The target is a YlbF family regulator from Eubacteriales.

Target sequence: MSRVEELTKELTEAITDSCEYKRFKEFESEVMKRPDLKRALDDFRRENFRMQYSEDTGDVLSATQELEGQFADIRKQPEVEGYLAAEMELCRMVQEICMSIVEAVDFNMDFLQ

Starting binder: MKEILKLFRETFDEVTKVFQSGPLMILIELLEFMEALKNGDKEKIEEIRKRLEKILEKNKKILKAQ

Modelled complex:
């Protein structure tokens, strides 16, 4: 096993041992116990992704407010609030790790210019 | 490289202020970007850049109106 492989294993173990990961898995478990809640949360996420990727140049503020209103009841539930907050913190951690790796390698991208 | 990585950071920061599942969306784009680098897929890299710019603009507009 190379030194890079050893350090990668140590890094992934540190991630899964982190409080960010443990909080995420705990809330994920709570959401999974309620299939109707999970379905509603998946619908909310899907509609948010659709709005963000839309080619529509219309009133994005109005569209956002309508979506938030439509899903307000599920967003207030502690399991969903906790899950989304924990997911954000875990995503932040993972993104910074990935960004650090890409920056360190610093591939030459002149062919894209 | 520095410009697209800066774009990832800016888009992540703005999206997290607006949209609770936004962090996951940007992470997915970053993973696709890393795969495009692996494959030397310049068309995919440019598609990702354009999507991020649109997402960033959309979320700045939302935040400005709040």
């Amino acid at each position: 096993m190379s030194r890079v492989e050893e350090l990668t294993k140590e890094l992934t173990e540190a991630i899964t041992d982190s409080c960010e990961y443990k909080r995420f898995k705990e809330f994920e478990s709570e959401v999974m116990k309620r299939p109707d809640l999970k379905r509603a949360l998946d619908d909310f996420r899907r509609e948010n992704f659709r709005m963000q990727y839309s080619e529509d140049t219309g009133d994005v503020l109005s569209a956002t407010q309508e979506l938030e209103g439509q899903f307000a009841d599920i967003r207030k539930q502690p399991e969903v609030e906790g899950y989304l907050a924990a997911e954000m913190e875990l995503c932040r951690m993972v993104q910074e790790i990935c960004m650090s790796i890409v920056e360190a390698v610093d591939f030459n991208m002149d062919f894209l210019q | 490289m520095k410009e697209i990585l800066k774009l990832f950071r800016e888009t992540f920061d703005e999206v997290t202020k607006v949209f609770q599942s936004g962090p996951l969306m940007i992470l997915i784009e970053l993973l696709e970007f890393m795969e495009a680098l692996k494959n030397g897929d310049k068309e995919k890299i440019e598609e990702i850049r354009k999507r991020l710019e649109k997402i960033l603009e959309k979320n700045k507009k939302i935040l400005k109106a709040q």

The structures and effects on binding that follow are a model's informed guesses, and none was measured.

The first variant changed the binder's Leu24 to Met, Arg51 to Glu and Ile62 to Leu, and predicted binding was worse. Met24 traded the target's Arg45 for Phe49, while Leu62 added a contact with its Leu61. Glu51 brought a negative charge close to the target's Glu55, a plausible source of repulsion. The starting design remained the reference.

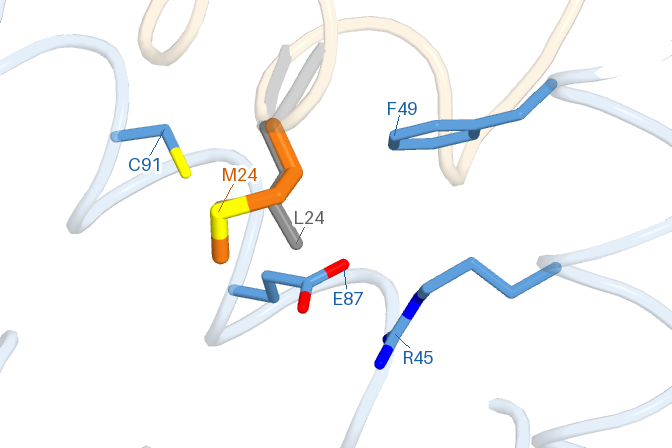
Leu24 to Met, with the old side chain in gray, the new one in orange, and the target's Arg45, Phe49, Glu87 and Cys91 in blue. Throughout, dashed lines are the polar contacts of just the one model drawn; the text counts only contacts that most of the models share.

With Leu5 to Arg, Phe12 to Met and Ile62 to Met, the modelled binder held the target less firmly. Arg5 formed a salt bridge with the target's Glu103 but left Val102. Met12 reached only the target's Gln95, whereas the aromatic ring had also covered Cys91 and Arg92. The lost nonpolar contact may have outweighed the new charge pair.

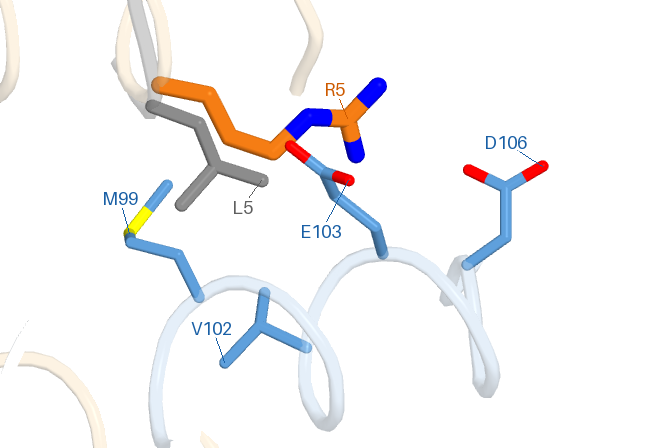
Leu5 to Arg beside the target's Met99, Val102 and Glu103.

As a result of Leu24 to Arg and Lys54 to Arg, predicted affinity was neither gained nor lost, so the reference stayed. Arg24 paired with the target's Glu87 but also sat near its positive Arg45, effects that may have offset each other. Arg54 still touched the target's Glu55, without the salt bridge.

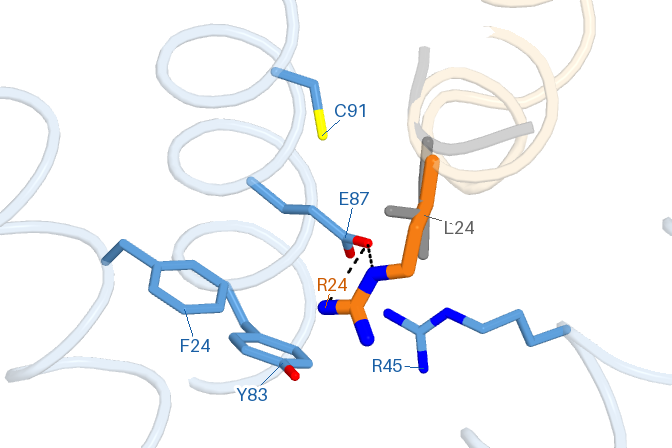
Leu24 to Arg among the target's Arg45, Glu87 and Cys91.

Under Leu30 to Ile and Ile55 to Gln, predicted binding was far worse. Leu30 had rested against the target's Gln95, Cys98 and Met99, and Ile55 against its Tyr53. The model could not place this variant reliably, so there were no new contacts to explain the drop.

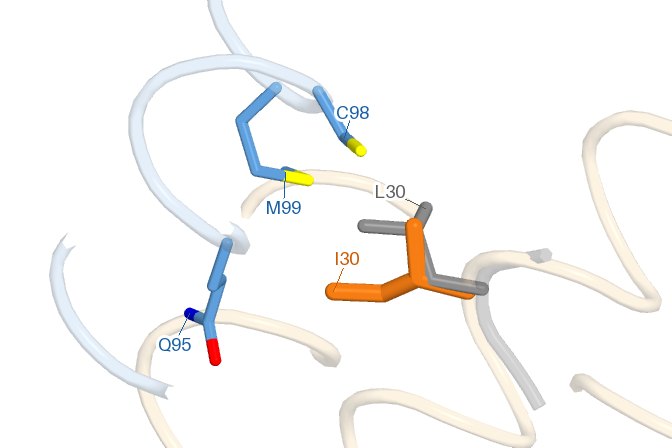
Leu30 to Ile near the target's Gln95, Cys98 and Met99.

With Pro23 to Ser, Leu27 to Phe and Lys54 to Arg, the binder was predicted to hold more firmly, and this became the reference. Ser23 and Arg54 kept the old partners, while Phe27 retained the target's Val94 but lost Cys91. Elsewhere, the binder's Phe12 gained the target's Met88, and Phe19 shifted toward Phe44 and Thr64. Replacing proline may have let the second helix settle differently.

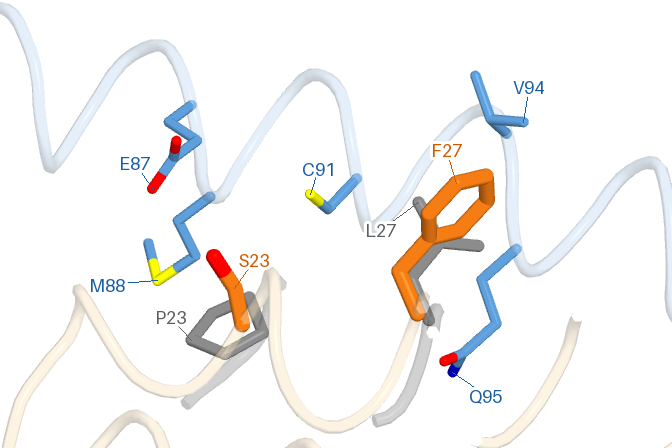
Leu27 to Phe and Pro23 to Ser, with the target's Met88, Cys91 and Val94.

As a result of Phe8 to Gln and Phe12 to Met, computed affinity was lost. Gln8 added a hydrogen bond to the target's Gln95, but Met12 gave up its Met88, Cys91 and Arg92. Methionine had again covered less than the ring, suggesting that this patch suited a broad, flat side chain.

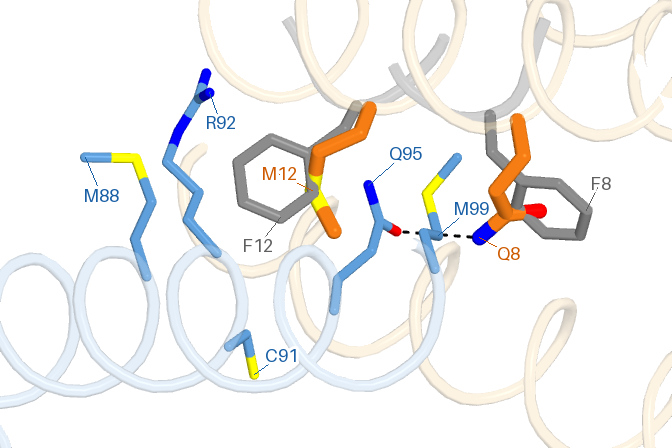
Phe12 to Met and Phe8 to Gln against the target's Met88, Cys91, Arg92, Gln95 and Met99.

Under Ser21 to Gly, Arg51 to Ala and Lys58 to Pro, modelled binding was far worse. Gly21 lost a hydrogen bond to the target's Asn48, and Ala51 fell away from its Tyr53. Lys58 had donated hydrogen bonds to the target's backbone at Met51, Gln52 and Ser54. Proline cannot do that, and it probably also strained the third helix.

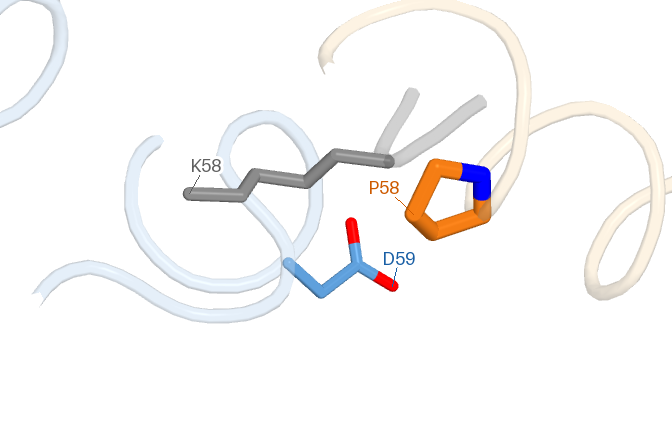
Lys58 to Pro near the target's Asp59, with the old binder overlaid on the new pose.

With Gln20 to Lys and Phe27 to Leu, the modelled binder held the target more firmly, making it the new reference. Lys20 lay along the target's Leu84, Ala85 and Met88, just as glutamine had. The restored Leu27 touched the target's Cys91 and Gln95 as well as Val94, and the binder's Leu24 regained Cys91. Leucine seemed to fit here better than the bulkier ring.

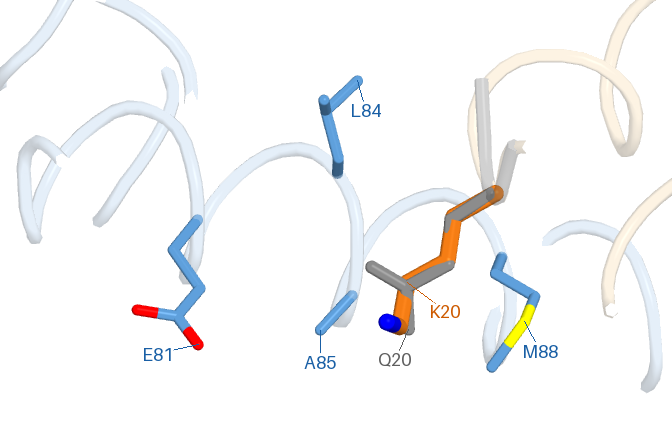
Gln20 to Lys beside the target's Leu84, Ala85 and Met88.

As a result of Ser23 to Pro, Leu24 to Arg and Arg51 to Glu, much of the predicted affinity was lost. Pro23 kept the same neighbors, Glu51 stayed on the target's Tyr53, and Arg24 again sat between its Glu87 and Arg45. Since Arg24 had been tolerated earlier, suspicion fell on the other changes or on the combination.

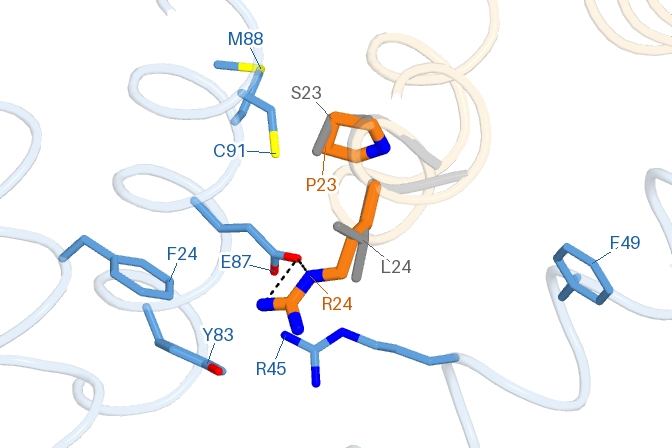
Leu24 to Arg and Ser23 to Pro, with the target's Arg45, Glu87, Met88 and Cys91.

Under Arg9 to Trp, Lys58 to Leu and Ala65 to Gln, computed binding was worse. Trp9 gave up a salt bridge to the target's Glu96, while Gln65 stayed on its Leu61. Leu58 still touched the target's Val60 but made no hydrogen bonds to its backbone, so a greasy side chain appeared to do only part of lysine's job.

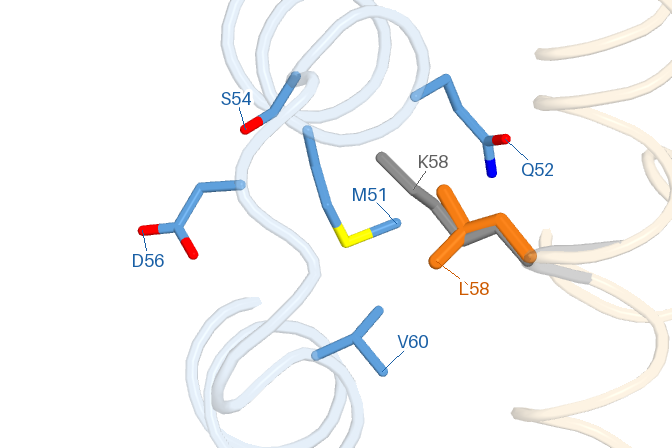
Lys58 to Leu near the target's Met51, Gln52, Ser54 and Val60.

With Phe8 to Ile, Arg54 to Tyr and Ile55 to Gln, the binder was expected to hold far less firmly. Position 8 only grazed the target either way. Tyr54 and Gln55 both found hydrogen bonds to the target's backbone, but Gln55 left its Tyr53, and the binder's Glu29 no longer leaned on that ring. Uncovering the tyrosine may have cost more than those bonds returned.

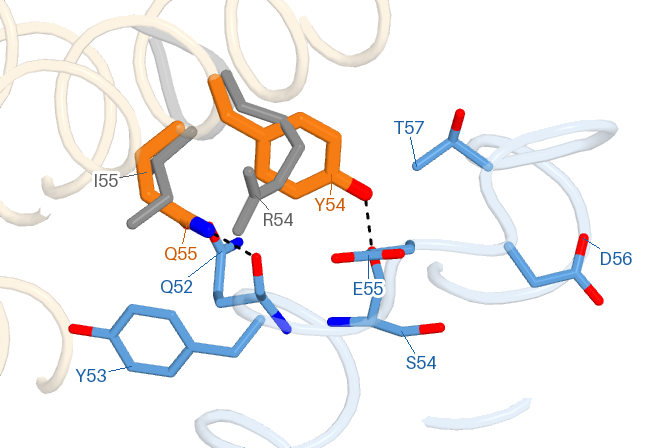
Arg54 to Tyr and Ile55 to Gln along the target's Gln52, Tyr53, Ser54 and Glu55.

As a result of Met25 to His and Ala65 to Trp, modelled affinity fell. His25 kept the target's Phe49 and Tyr53 but lost Gln52, perhaps because a rigid ring could not follow the surface as methionine did. Trp65 found no partner beyond the target's Leu61.

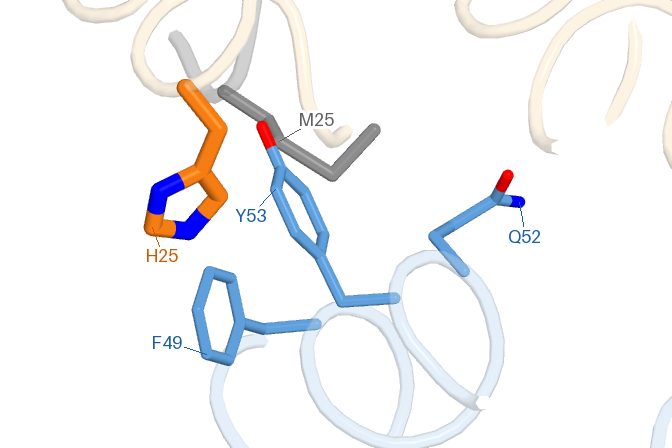
Met25 to His beside the target's Phe49, Gln52 and Tyr53.

Under Phe12 to Leu, Phe19 to Leu and Ser23 to Val, predicted binding was far worse. Leu12 no longer reached the target's Met88 or Cys91, and Leu19 lost its Thr64, Leu67 and Arg75. Val23 added the target's Glu87, but the binder's Leu24 came off Cys91. The leucines likely underfilled their sites, and valine may have crowded its neighbor.

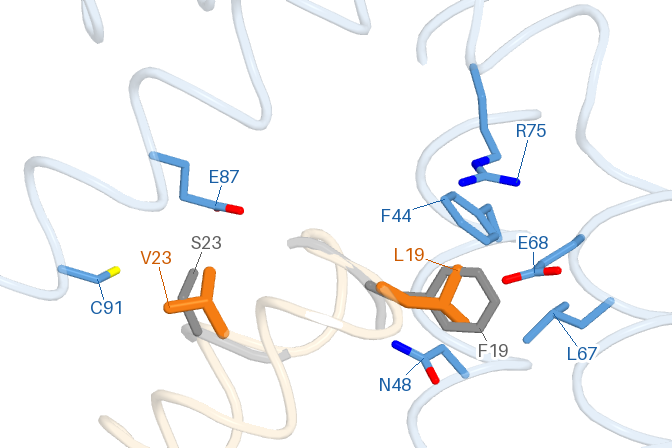
Phe19 to Leu and Ser23 to Val, with the target's Phe44, Leu67, Arg75, Glu87 and Cys91.

With Met25 to Glu, Leu30 to Phe and Lys42 to Glu, the predicted hold was weaker. Glu25 lost the target's Gln52 and put a charge beside its aromatic Phe49 and Tyr53, while the binder's Glu29 lost its hydrogen bond to that tyrosine. Phe30 shifted from the target's Gln95 toward Cys98 and Val102, and Glu42 from its Leu112 to Phe111. No single cause stood out.

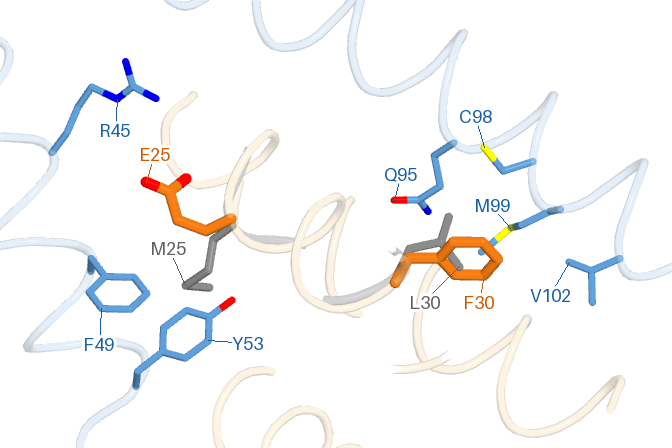
Met25 to Glu and Leu30 to Phe, with the target's Phe49, Tyr53, Cys98, Met99 and Val102.

As a result of Arg9 to Lys, Phe19 to Asp and Lys20 to Pro, computed affinity was about unchanged, and the reference stayed. Lys9 lost the salt bridge to the target's Glu96, while Pro20 kept its Leu84 and Met88. Asp19 abandoned the ring's extensive contacts but paired with the target's Arg75, which may have compensated.

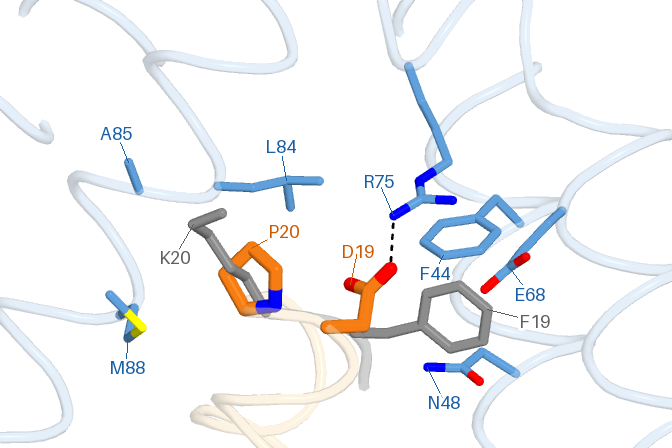
Phe19 to Asp and Lys20 to Pro, with the target's Phe44, Arg75, Leu84 and Met88.

Under Met25 to Trp, Asn59 to Ser and Ile62 to Ala, modelled binding was worse. Trp25 lost the target's Gln52, the shorter Ser59 dropped a hydrogen bond to that same residue, and the binder's Lys58 let go of its backbone. Ala62 also lost the target's Val60. Together, these changes appeared to loosen the grip around Gln52.

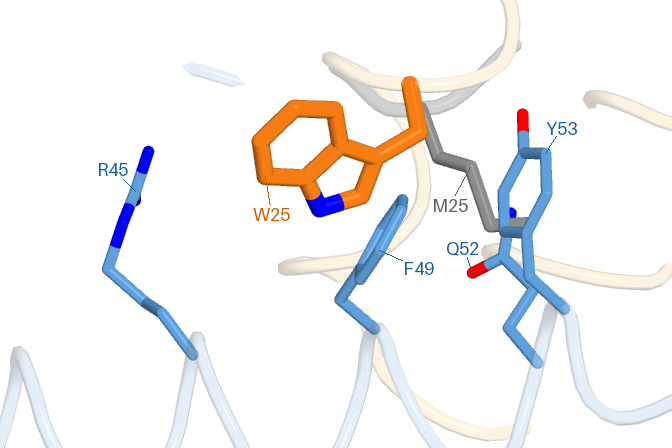
Met25 to Trp beside the target's Phe49, Gln52 and Tyr53.

With Phe19 to Asp, Met25 to Phe and Glu29 to Tyr, the binder was predicted to hold far less firmly. This time Asp19 hydrogen-bonded to the target's Asn48 and made no salt bridge with Arg75. Phe25 kept only the target's Phe49, and Tyr29 lost the hydrogen bond to its Tyr53. The binder's Arg51 also left that tyrosine, suggesting that the added rings disrupted the whole patch.

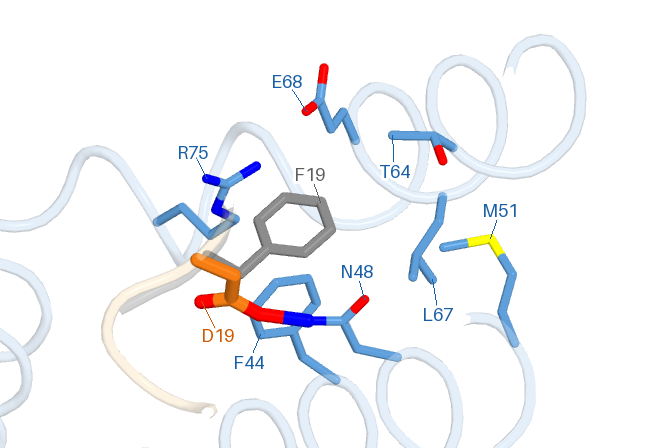
Phe19 to Asp among the target's Phe44, Asn48, Leu67 and Arg75.

As a result of Arg9 to Lys, Ser23 to Ala and Ile28 to Met, predicted affinity was gained, and this variant became the reference. The contacts did not explain why: Lys9 lost the salt bridge to the target's Glu96, Ala23 kept its Met88 and Cys91, and Met28 only brushed Phe49, as isoleucine had. Alanine may have helped by favoring a helix and presenting a methyl group to nonpolar neighbors.

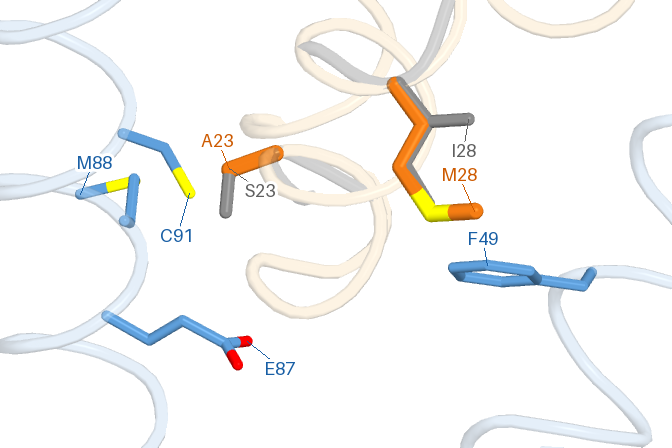
Ser23 to Ala and Ile28 to Met, with the target's Phe49, Met88 and Cys91.

That variant was the best overall, with a confidently modelled interface and far better predicted binding than the start. It carried Arg9 to Lys, Gln20 to Lys, Pro23 to Ala, Ile28 to Met and Lys54 to Arg.

Final binder: MKEILKLFKETFDEVTKVFKSGALMILMELLEFMEALKNGDKEKIEEIRKRLERILEKNKKILKAQ

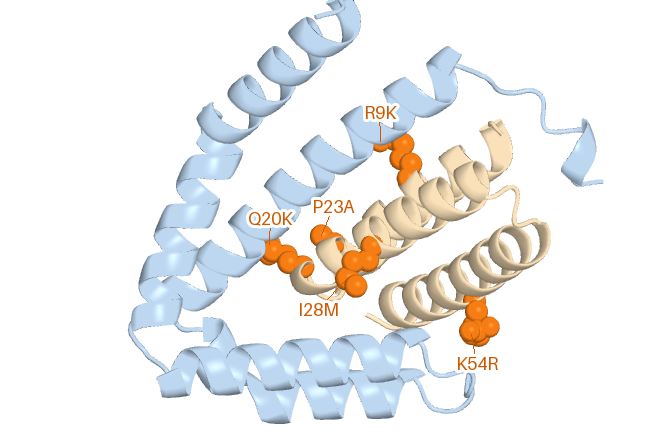
The final complex, with the target in pale blue, the binder in pale orange and the side chains that differ from the start as orange spheres.

Because changes always came in groups, the lessons for individual positions are inferences. Along the target's helix from Met88 to Val102, the predictions favor nonpolar coverage: an aromatic ring at binder position 12, a small residue such as alanine at 23, and leucines at 5, 27 and 30. The binder's Phe19 spans the site around the target's Phe44 and Leu67, although aspartate was tolerated in the variant where it paired with Arg75.

Around the target's Gln52 and Tyr53, the predictions favor a flexible methionine at binder position 25, isoleucine at 55, and hydrogen bonds from Glu29, Lys58 and Asn59. They argue against smaller side chains at 12, rings or a negative charge at 25, glutamate at 51, glutamine at 55, and proline or leucine at 58. Extra salt bridges and hydrogen bonds seldom seemed to repay the loss of a close nonpolar fit.